Designing a nanobody against the CBS domain containing protein from Sulfolobaceae

Target sequence: MKLKEIIQSRDPLTINYNYKIKDALELMRKGNTNFPLVVNDKNEIVGIVTQRVITRALGGNANLDTKIADIMIKTVITVSGNEELLDVFILMAKNNVNHLVVTDPKGKAVGVVSLRDVLYAIQRECEVE
Starting nanobody sequence: QVQLVESGGGLVQAGGSLRLSCAASGSSISDYEIGWYRQAPGKQRELVAVISSLGSTEYADSVEGRSTISSDNAKNTVYLQLSSLKPEDTAVYYCNARSEIISYNNPSPDYWGQGTQVTVSS

Structure prediction before any mutation:
Amino acid sequence: MKLKEIIQSRDPLTINYNYKIKDALELMRKGNTNFPLVVNDKNEIVGIVTQRVITRALGGNANLDTKIADIMIKTVITVSGNEELLDVFILMAKNNVNHLVVTDPKGKAVGVVSLRDVLYAIQRECEVE
Amino acid sequence: QVQLVESGGGLVQAGGSLRLSCAASGSSISDYEIGWYRQAPGKQRELVAVISSLGSTEYADSVEGRSTISSDNAKNTVYLQLSSLKPEDTAVYYCNARSEIISYNNPSPDYWGQGTQVTVSS
């Protein structure tokens, strides 16, 4: 099973890194994705913000006016949607990362996947006969 | 950070074969997605083939079935084997290295070689 087969949208949700937590929460509530991409003013990917990241930040010193750039995951690995799920799992384990940005052959982001998503999809594939 | 040098281009008759090489220095090719692109006069640059750092490959429809991209990590080199060459394959062929790691301070570094001319005569 290829990574692109578990991506539902080719236009992942983005938010500018200067936006606030409240803006990210609203975007996640309205969007079809749990892992909005964070972009800079040049529309380049600079991070990932997840509901878990936001929840942990709010449980600490952050508030709804805290900027996304201050809480986001700042190191992002990209991977082709044409990769096999087991190879993607090995890559995530080797690099100790829980999220990847999925790209098409031209380098355009087409989704975000979590380690949990990859493992769940591998488990489902093993259950199909 | 990585420098790319293409070689192996030249003049070849239709139906012939060539092997293009992309030699990398300064960094390991295992840290990059490596692609071959081509540009014919008056045309936009187009993807020919790409190999990821994990070894997965993808080919343009125009060369699928008659091209093979491969890597040799020991020689730090990526190859493009082209066979059954056609006059429409005539172009300058470029090697590209794209980082698969994006960070806040370095969001999308791409590196390009100088290109190698492939000319296919009828």
């Amino acid at each position: 099973m290829k990574l692109k087969e578990i991506i539902q949208s080719r236009d992942p949700l983005t938010i500018n890194y200067n936006y606030k937590i409240k803006d990210a929460l609203e975007l996640m509530r309205k969007g079809n994705t749990n892992f909005p991409l964070v972009v800079n003013d040049k529309n380049e990917i600079v991070g990932i913000v997840t509901q878990r990241v936001i929840t942990r930040a709010l449980g600490g010193n952050a508030n709804l006016d805290t900027k996304i750039a201050d809480i986001m995951i700042k190191t992002v690995i990209t991977v082709s949607g044409n990769e096999e799920l087991l190879d993607v799992f090995i890559l995530m384990a080797k690099n100790n990362v829980n999220h990847l940005v999925v790209t098409d052959p031209k380098g355009k982001a087409v989704g975000v996947v979590s380690l949990r998503d990859v493992l769940y999809a591998i488990q489902r594939e093993c259950e199909v006969e | 950070q990585v420098q790319l040098v293409e070689s192996g281009g030249g003049l070849v008759q239709a139906g012939g074969s060539l092997r293009l090489s992309c030699a990398a220095s300064g960094s390991s090719i295992s840290d990059y997605e490596i692609g071959w692109y081509r540009q014919a006069p008056g045309k936009q640059r187009e993807l020919v083939a790409v190999i990821s750092s994990l070894g997965s490959t993808e080919y343009a429809d125009s060369v699928e079935g008659r091209s093979t991209i491969s890597s040799d990590n020991a020689k730090n080199t990526v190859y493009l084997q082209l066979s059954s060459l056609k006059p429409e394959d005539t172009a300058v062929y470029y090697c590209n290295a794209r980082s698969e790691i994006i960070s806040y301070n370095n969001p999308s570094p791409d590196y390009w070689g100088q290109g190698t001319q492939v000319t296919v005569s009828s």

All structures and outcomes here are computed, not measured: each change is judged by the complex predicted for it and by how confident that prediction is at the interface.

1. Problem: S56 is a small, polar residue in CDR2, the second binding loop of the nanobody (residues are counted straight along each chain, not by an antibody scheme). The change S56->R puts a long, positively charged side chain there. How does the design compare with the parent sequence, which at this point is the starting nanobody?
Solution: It ranks lower, so the parent sequence stays as it is. Neither serine nor arginine comes with a placement on the target that can be trusted, so there are no reliable contacts to compare. The prediction disfavors the change without showing why.

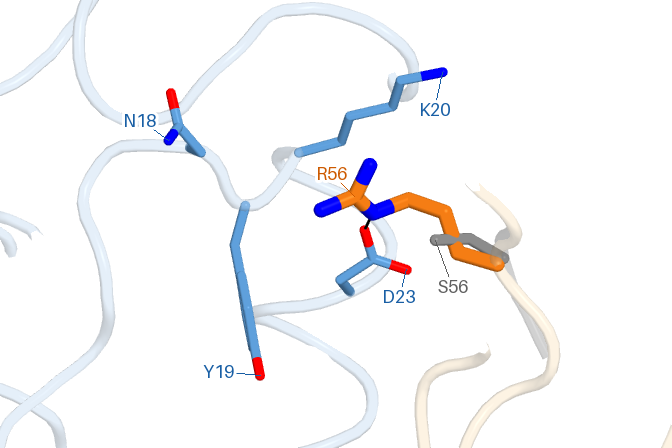
S56->R in close-up, with the old side chain in gray, the new one in orange and target residues N18, Y19, K20 and D23 in blue; the old binder is laid onto the new pose. Each close-up shows one of several predicted models, with close polar atoms joined by dashes; only those that persist from model to model count as bonds in the text.

2. Problem: The same CDR2 position can carry the opposite charge. S56->E replaces the small serine of the unchanged parent sequence with a longer, negatively charged side chain. Does the design move up or down?
Solution: Down: glutamate at this position also ranks lower, and S56 is kept. The predicted placement is again too uncertain, before and after, to supply a reason. Two side chains of opposite charge have now met the same result, so the sign of the charge alone does not account for it.

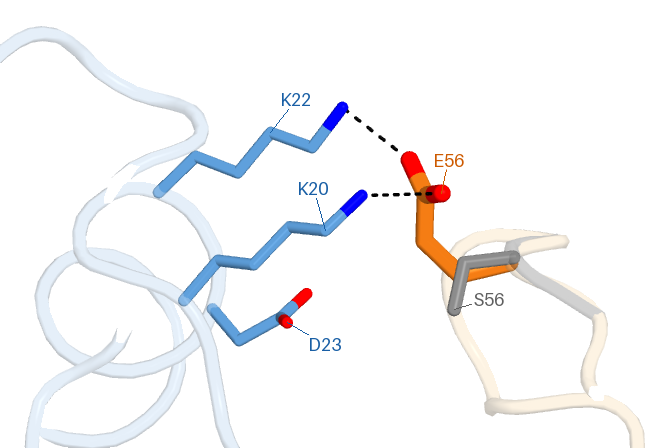
S56->E in close-up, with target residues K20, K22 and D23; the old binder is laid onto the new pose.

3. Problem: S56->M removes the question of charge. Methionine is long, flexible and mostly nonpolar, whereas serine is short and polar. Would a greasy side chain suit this part of CDR2?
Solution: The change is predicted to be unfavorable, and the parent sequence is not altered. There is still no dependable placement from which to read contacts. What arginine, glutamate and methionine share is that each is much larger than serine, so a preference for a small residue is a possible reading, though not one that the structures can confirm here.

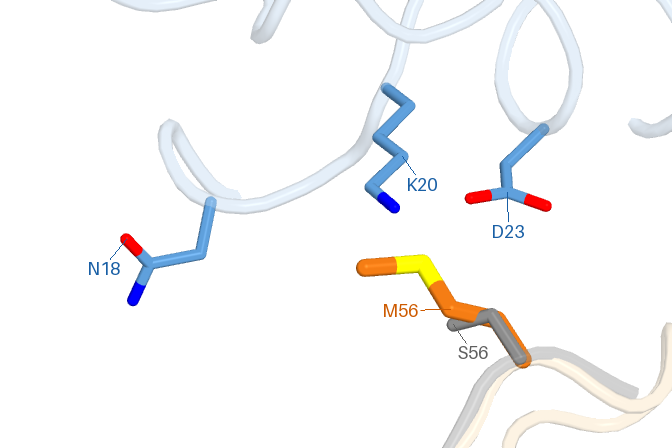
S56->M in close-up, with target residues N18, K20 and D23; the old binder is laid onto the new pose.

4. Problem: I101 lies in CDR3, the third binding loop. I101->N exchanges a branched, water-avoiding side chain for a polar one of similar size. Can this position take a polar residue?
Solution: The design with N101 ranks lower than the parent sequence, which keeps its isoleucine. Neither version is placed with confidence, so the contacts cannot explain the drop. Loss of nonpolar character is the obvious chemical difference, but its role remains a guess.

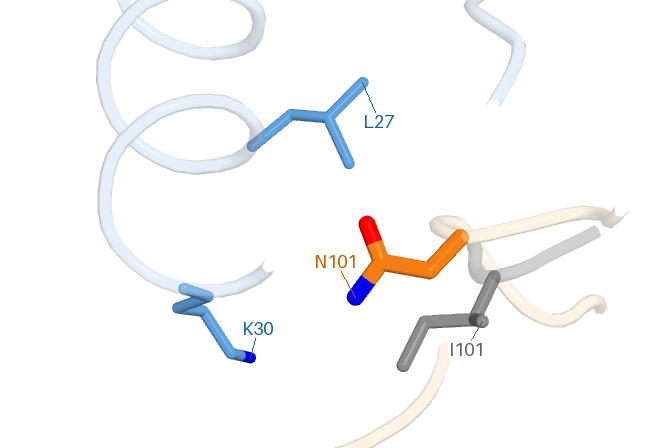
I101->N in close-up, with target residues L27 and K30; the old binder is laid onto the new pose.

5. Problem: Y104, also in CDR3, has a large aromatic ring with a polar hydroxyl group. Y104->K substitutes a flexible, positively charged chain. What happens when the ring is replaced by a charge?
Solution: This is predicted to be a step backward, and Y104 remains in the parent sequence. The placement is not reliable with either residue, so no contact can be said to be lost. Lysine differs in both aromaticity and charge, and this design alone cannot separate the two.

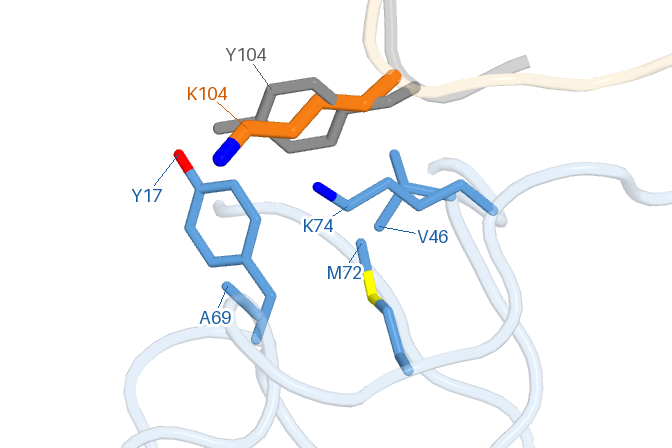
Y104->K in close-up, with target residues Y17, V46, A69, M72 and K74.

6. Problem: Y104->L keeps the position nonpolar and uncharged but gives up the aromatic ring and its hydroxyl group. Is a plain greasy side chain enough?
Solution: Leucine ranks lower too, and the parent sequence carries on unchanged. As before, the predicted complexes are too uncertain to show a cause. Since an uncharged residue fares no better than the parent, the positive charge of lysine cannot be the whole story at this position; what both replacements lack is the ring.

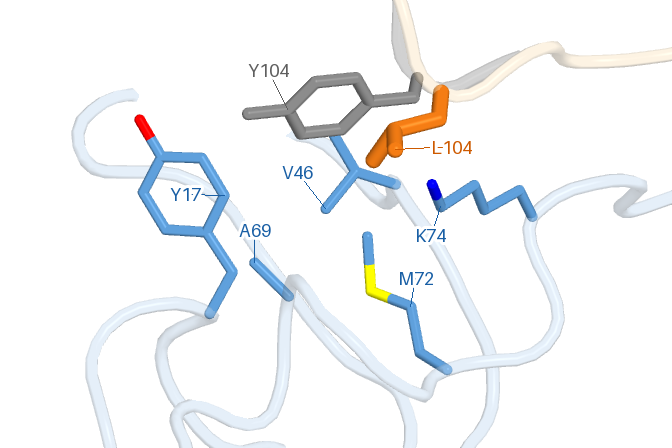
Y104->L in close-up, with target residues Y17, V46, A69, M72 and K74.

7. Problem: D31 sits in CDR1, the first binding loop, and carries a negative charge. D31->G removes the side chain altogether, and with it the charge, while giving the backbone more freedom. What does the loop gain or lose?
Solution: The design ranks far higher and is predicted to be strongly advantageous, so G31 enters the parent sequence. The complex now has a confident placement, which the starting nanobody lacks. Yet G31 itself makes no lasting contact with the target, so the benefit is not a new direct interaction. The lost charge or the freer loop may help indirectly, but the contacts do not say which.

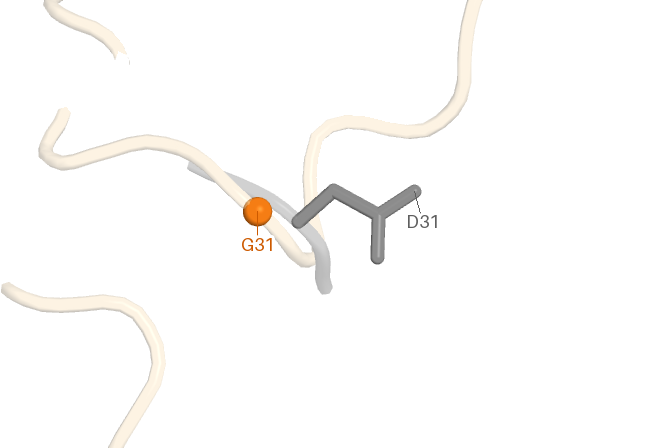
D31->G in close-up; no target residue is close enough to be drawn.

8. Problem: With G31 in place, S56 in CDR2 comes up once more. S56->G strips away its short hydroxyl-bearing side chain, leaving the smallest residue possible. Is small size all that this position needs?
Solution: The change is predicted to be severely damaging, and S56 stays. In the parent sequence, S56 rests against the target's N82 and forms a hydrogen bond with E83; with G56, the confident placement disappears. Glycine has no side chain to offer a polar contact, which probably contributes. Small size alone, then, is not sufficient: the position appears to want a side chain that is both small and polar.

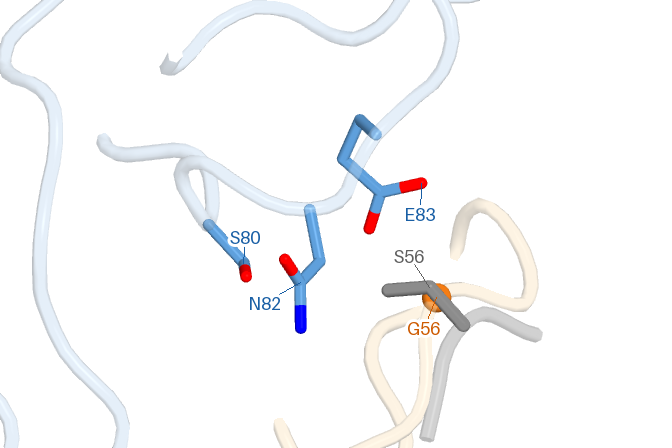
S56->G in close-up, with target residues S80, N82 and E83.

9. Problem: Y104->W tests the CDR3 aromatic position with a different ring. Tryptophan is larger than tyrosine and has no hydroxyl group. Does a bigger aromatic surface help?
Solution: It ranks lower than the parent sequence, which keeps Y104. The tyrosine packs against the target's Y17, V46, M72 and K74, and its backbone pairs with that of K74. Tryptophan retains most of this, including the backbone pairing, but no longer packs on V46; elsewhere, the binder's V50 loses its contact with P105. The larger ring probably fits this patch less neatly, so being aromatic is not enough on its own.

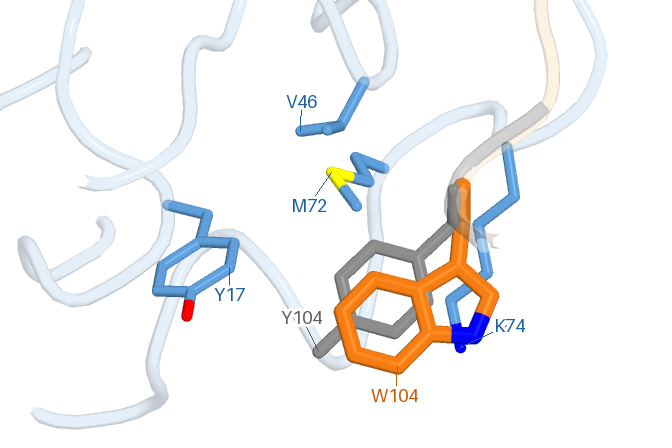
Y104->W in close-up, with target residues Y17, V46, M72 and K74.

10. Problem: R98 stands near the start of CDR3 with a long, positively charged side chain. R98->T replaces it with a short, neutral, polar one. Can the loop do without the arginine?
Solution: Not according to the prediction, which ranks the design far lower; R98 is retained. In the parent sequence, the arginine packs against G107 of the target, and with T98 there is no longer a confident placement. Threonine's shorter reach is a likely factor, although the loss of charge happens at the same time and cannot be ruled out.

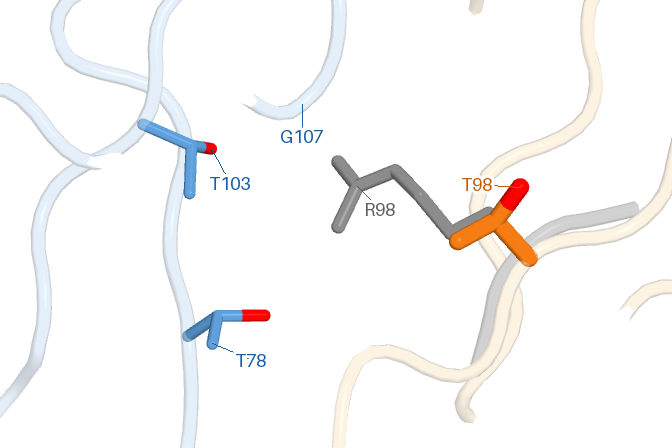
R98->T in close-up, with target residues T78, T103 and G107.

11. Problem: I101->L is a gentle change on paper. Both residues are nonpolar and of equal size, and they differ only in where the side chain branches. Does CDR3 notice?
Solution: It does: the design ranks far lower, and I101 is kept. Isoleucine makes only light contact with the target's T75 and V76, yet leucine costs the complex its confident placement. So slight a contact does not fully explain so large a fall. The branching of the side chain may matter to the shape of the loop, but that is an inference.

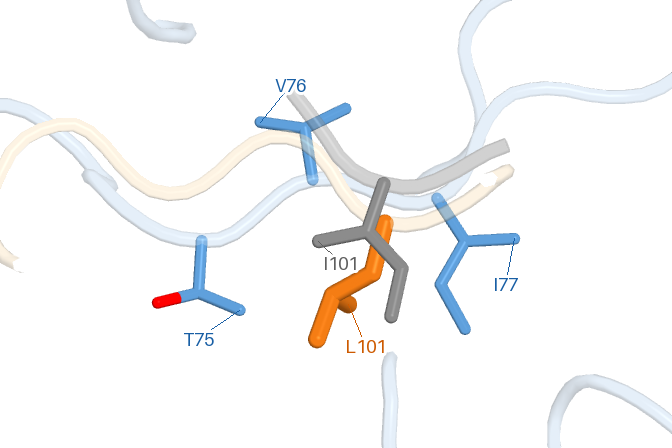
I101->L in close-up, with target residues T75, V76 and I77.

12. Problem: N105 follows the tyrosine of CDR3. N105->D keeps almost the same size and shape but turns a neutral side chain into a negatively charged one. Is the added charge welcome?
Solution: The change is predicted to be advantageous, and D105 joins G31 in the parent sequence. Neither asparagine nor aspartate holds a steady contact with the target, so direct binding by this residue is not the explanation. The negative charge may be drawn at a distance to positively charged target residues such as K74, which the neighboring Y104 contacts, but this remains a guess.

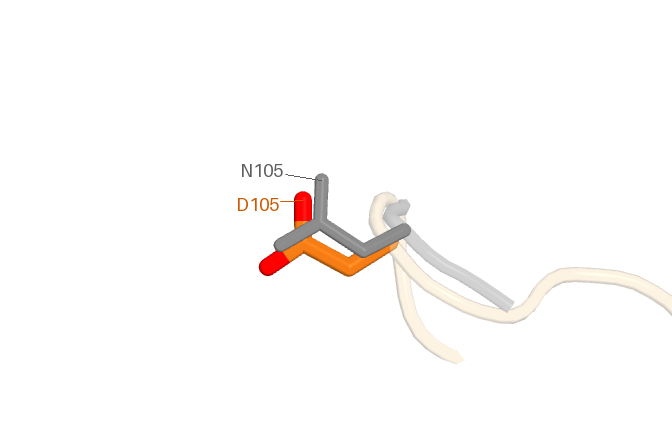
N105->D in close-up; no target residue is close enough to be drawn.

13. Problem: S103 lies between I102 and Y104 in CDR3. S103->T keeps the hydroxyl group and adds one methyl group. Does that small extra bulk make a difference?
Solution: Almost none: the change is predicted to be tolerated, ranking level with the parent sequence, which keeps S103. Both residues graze the target's K74 and T75 in the same way. With matching chemistry and unchanged contacts, a neutral result is what one would expect.

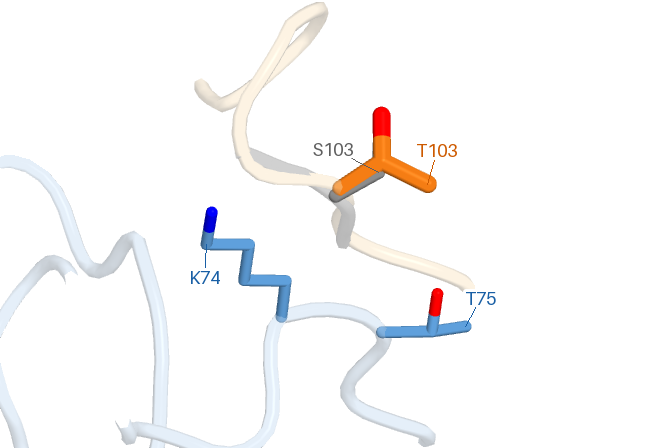
S103->T in close-up, with target residues K74 and T75.

14. Problem: S108 is toward the end of CDR3. S108->K introduces a long, positively charged side chain on the side of the loop near the target's acidic E44. Does the opposite charge pay off?
Solution: The design ranks about the same as the parent sequence, so S108 stays. Lysine touches E44 only lightly, just as serine does, and no firm charge pairing appears. The binder's I102 gains packing on V76, but this brings no visible overall benefit. Opposite charges near each other do not guarantee a useful interaction.

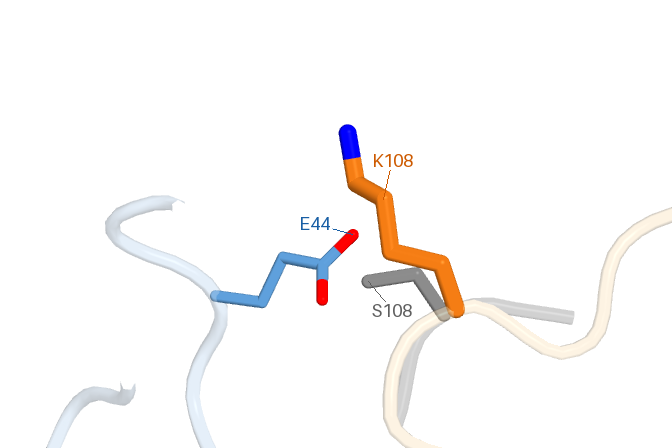
S108->K in close-up, with target residue E44.

15. Problem: E33 is in CDR1, two residues after G31. E33->T swaps a long, negatively charged side chain for a shorter, neutral one. Is the acid useful here?
Solution: The prediction favors its removal: the design ranks higher, and T33 is carried into the parent sequence. Glutamate makes slight contact with the target's S80 and P105, while threonine makes no steady contact at all. A negative charge may be unwelcome close to the target's acidic D104, so losing it could outweigh the contacts given up.

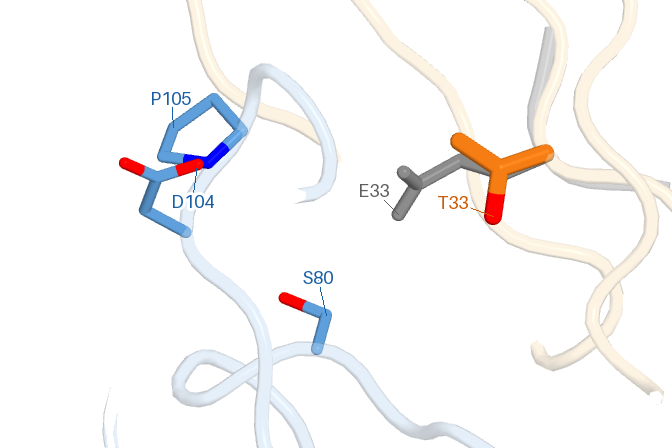
E33->T in close-up, with target residues S80, D104 and P105.

The best design overall is therefore the starting nanobody with D31->G, N105->D and E33->T. It ranks far higher than the start, and its predicted interface is confident.

Final nanobody sequence: QVQLVESGGGLVQAGGSLRLSCAASGSSISGYTIGWYRQAPGKQRELVAVISSLGSTEYADSVEGRSTISSDNAKNTVYLQLSSLKPEDTAVYYCNARSEIISYDNPSPDYWGQGTQVTVSS

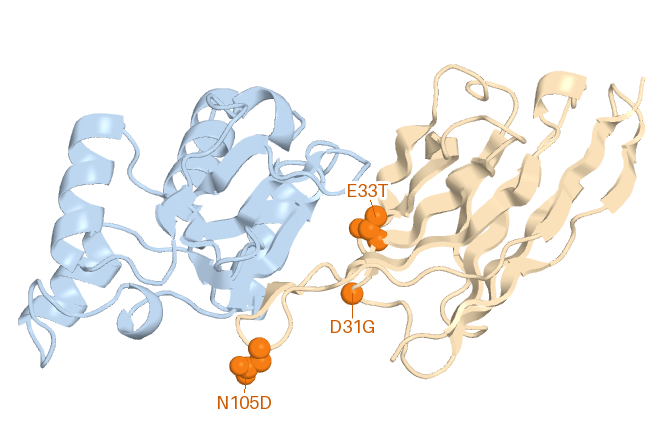
The whole final complex, with the target in pale blue, the binder in pale orange and the side chains that differ from the start shown as orange spheres.

What this target wants from a binder

The predictions favor an interface built mainly from CDR3 and CDR2. In CDR3, Y104 is the best-tested anchor. It packs on the target's Y17, V46, M72 and K74, and lysine, leucine and tryptophan all rank lower, so the position calls for an aromatic residue of tyrosine's size. Nearby, I102 packs on I45 and T78, P107 packs on E44 and V46, and backbone hydrogen bonds link I102, Y104 and E100 to V76, K74 and T78. I102, P107 and E100 are never varied, so their importance is read from contacts alone.

R98 is best left as a long, positively charged residue reaching G107, since a short, neutral one is predicted to be damaging. I101 should remain isoleucine: neither a polar residue nor its close relative leucine is accepted, though its light contacts leave the reason open. S103 and S108 are more forgiving, at least toward the single change tried at each.

In CDR2, S56 needs to be small but not bare. Its contacts with N82 and E83 suit a short, polar side chain, and arginine, glutamate, methionine and glycine all rank lower. Around it, V50, S52, L54 and E58 complete the contacts with N82, E83 and P105, although none of these four is tested by a change.

Charge deserves care away from the main contacts. In CDR1, the predictions favor giving up the acids at positions 31 and 33, whereas in CDR3 they favor gaining one at position 105. None of the three new residues holds a steady contact with the target, so their benefit seems to be indirect. The changes to avoid are those that disturb S56, R98, I101 or Y104, even when the replacement looks similar on paper.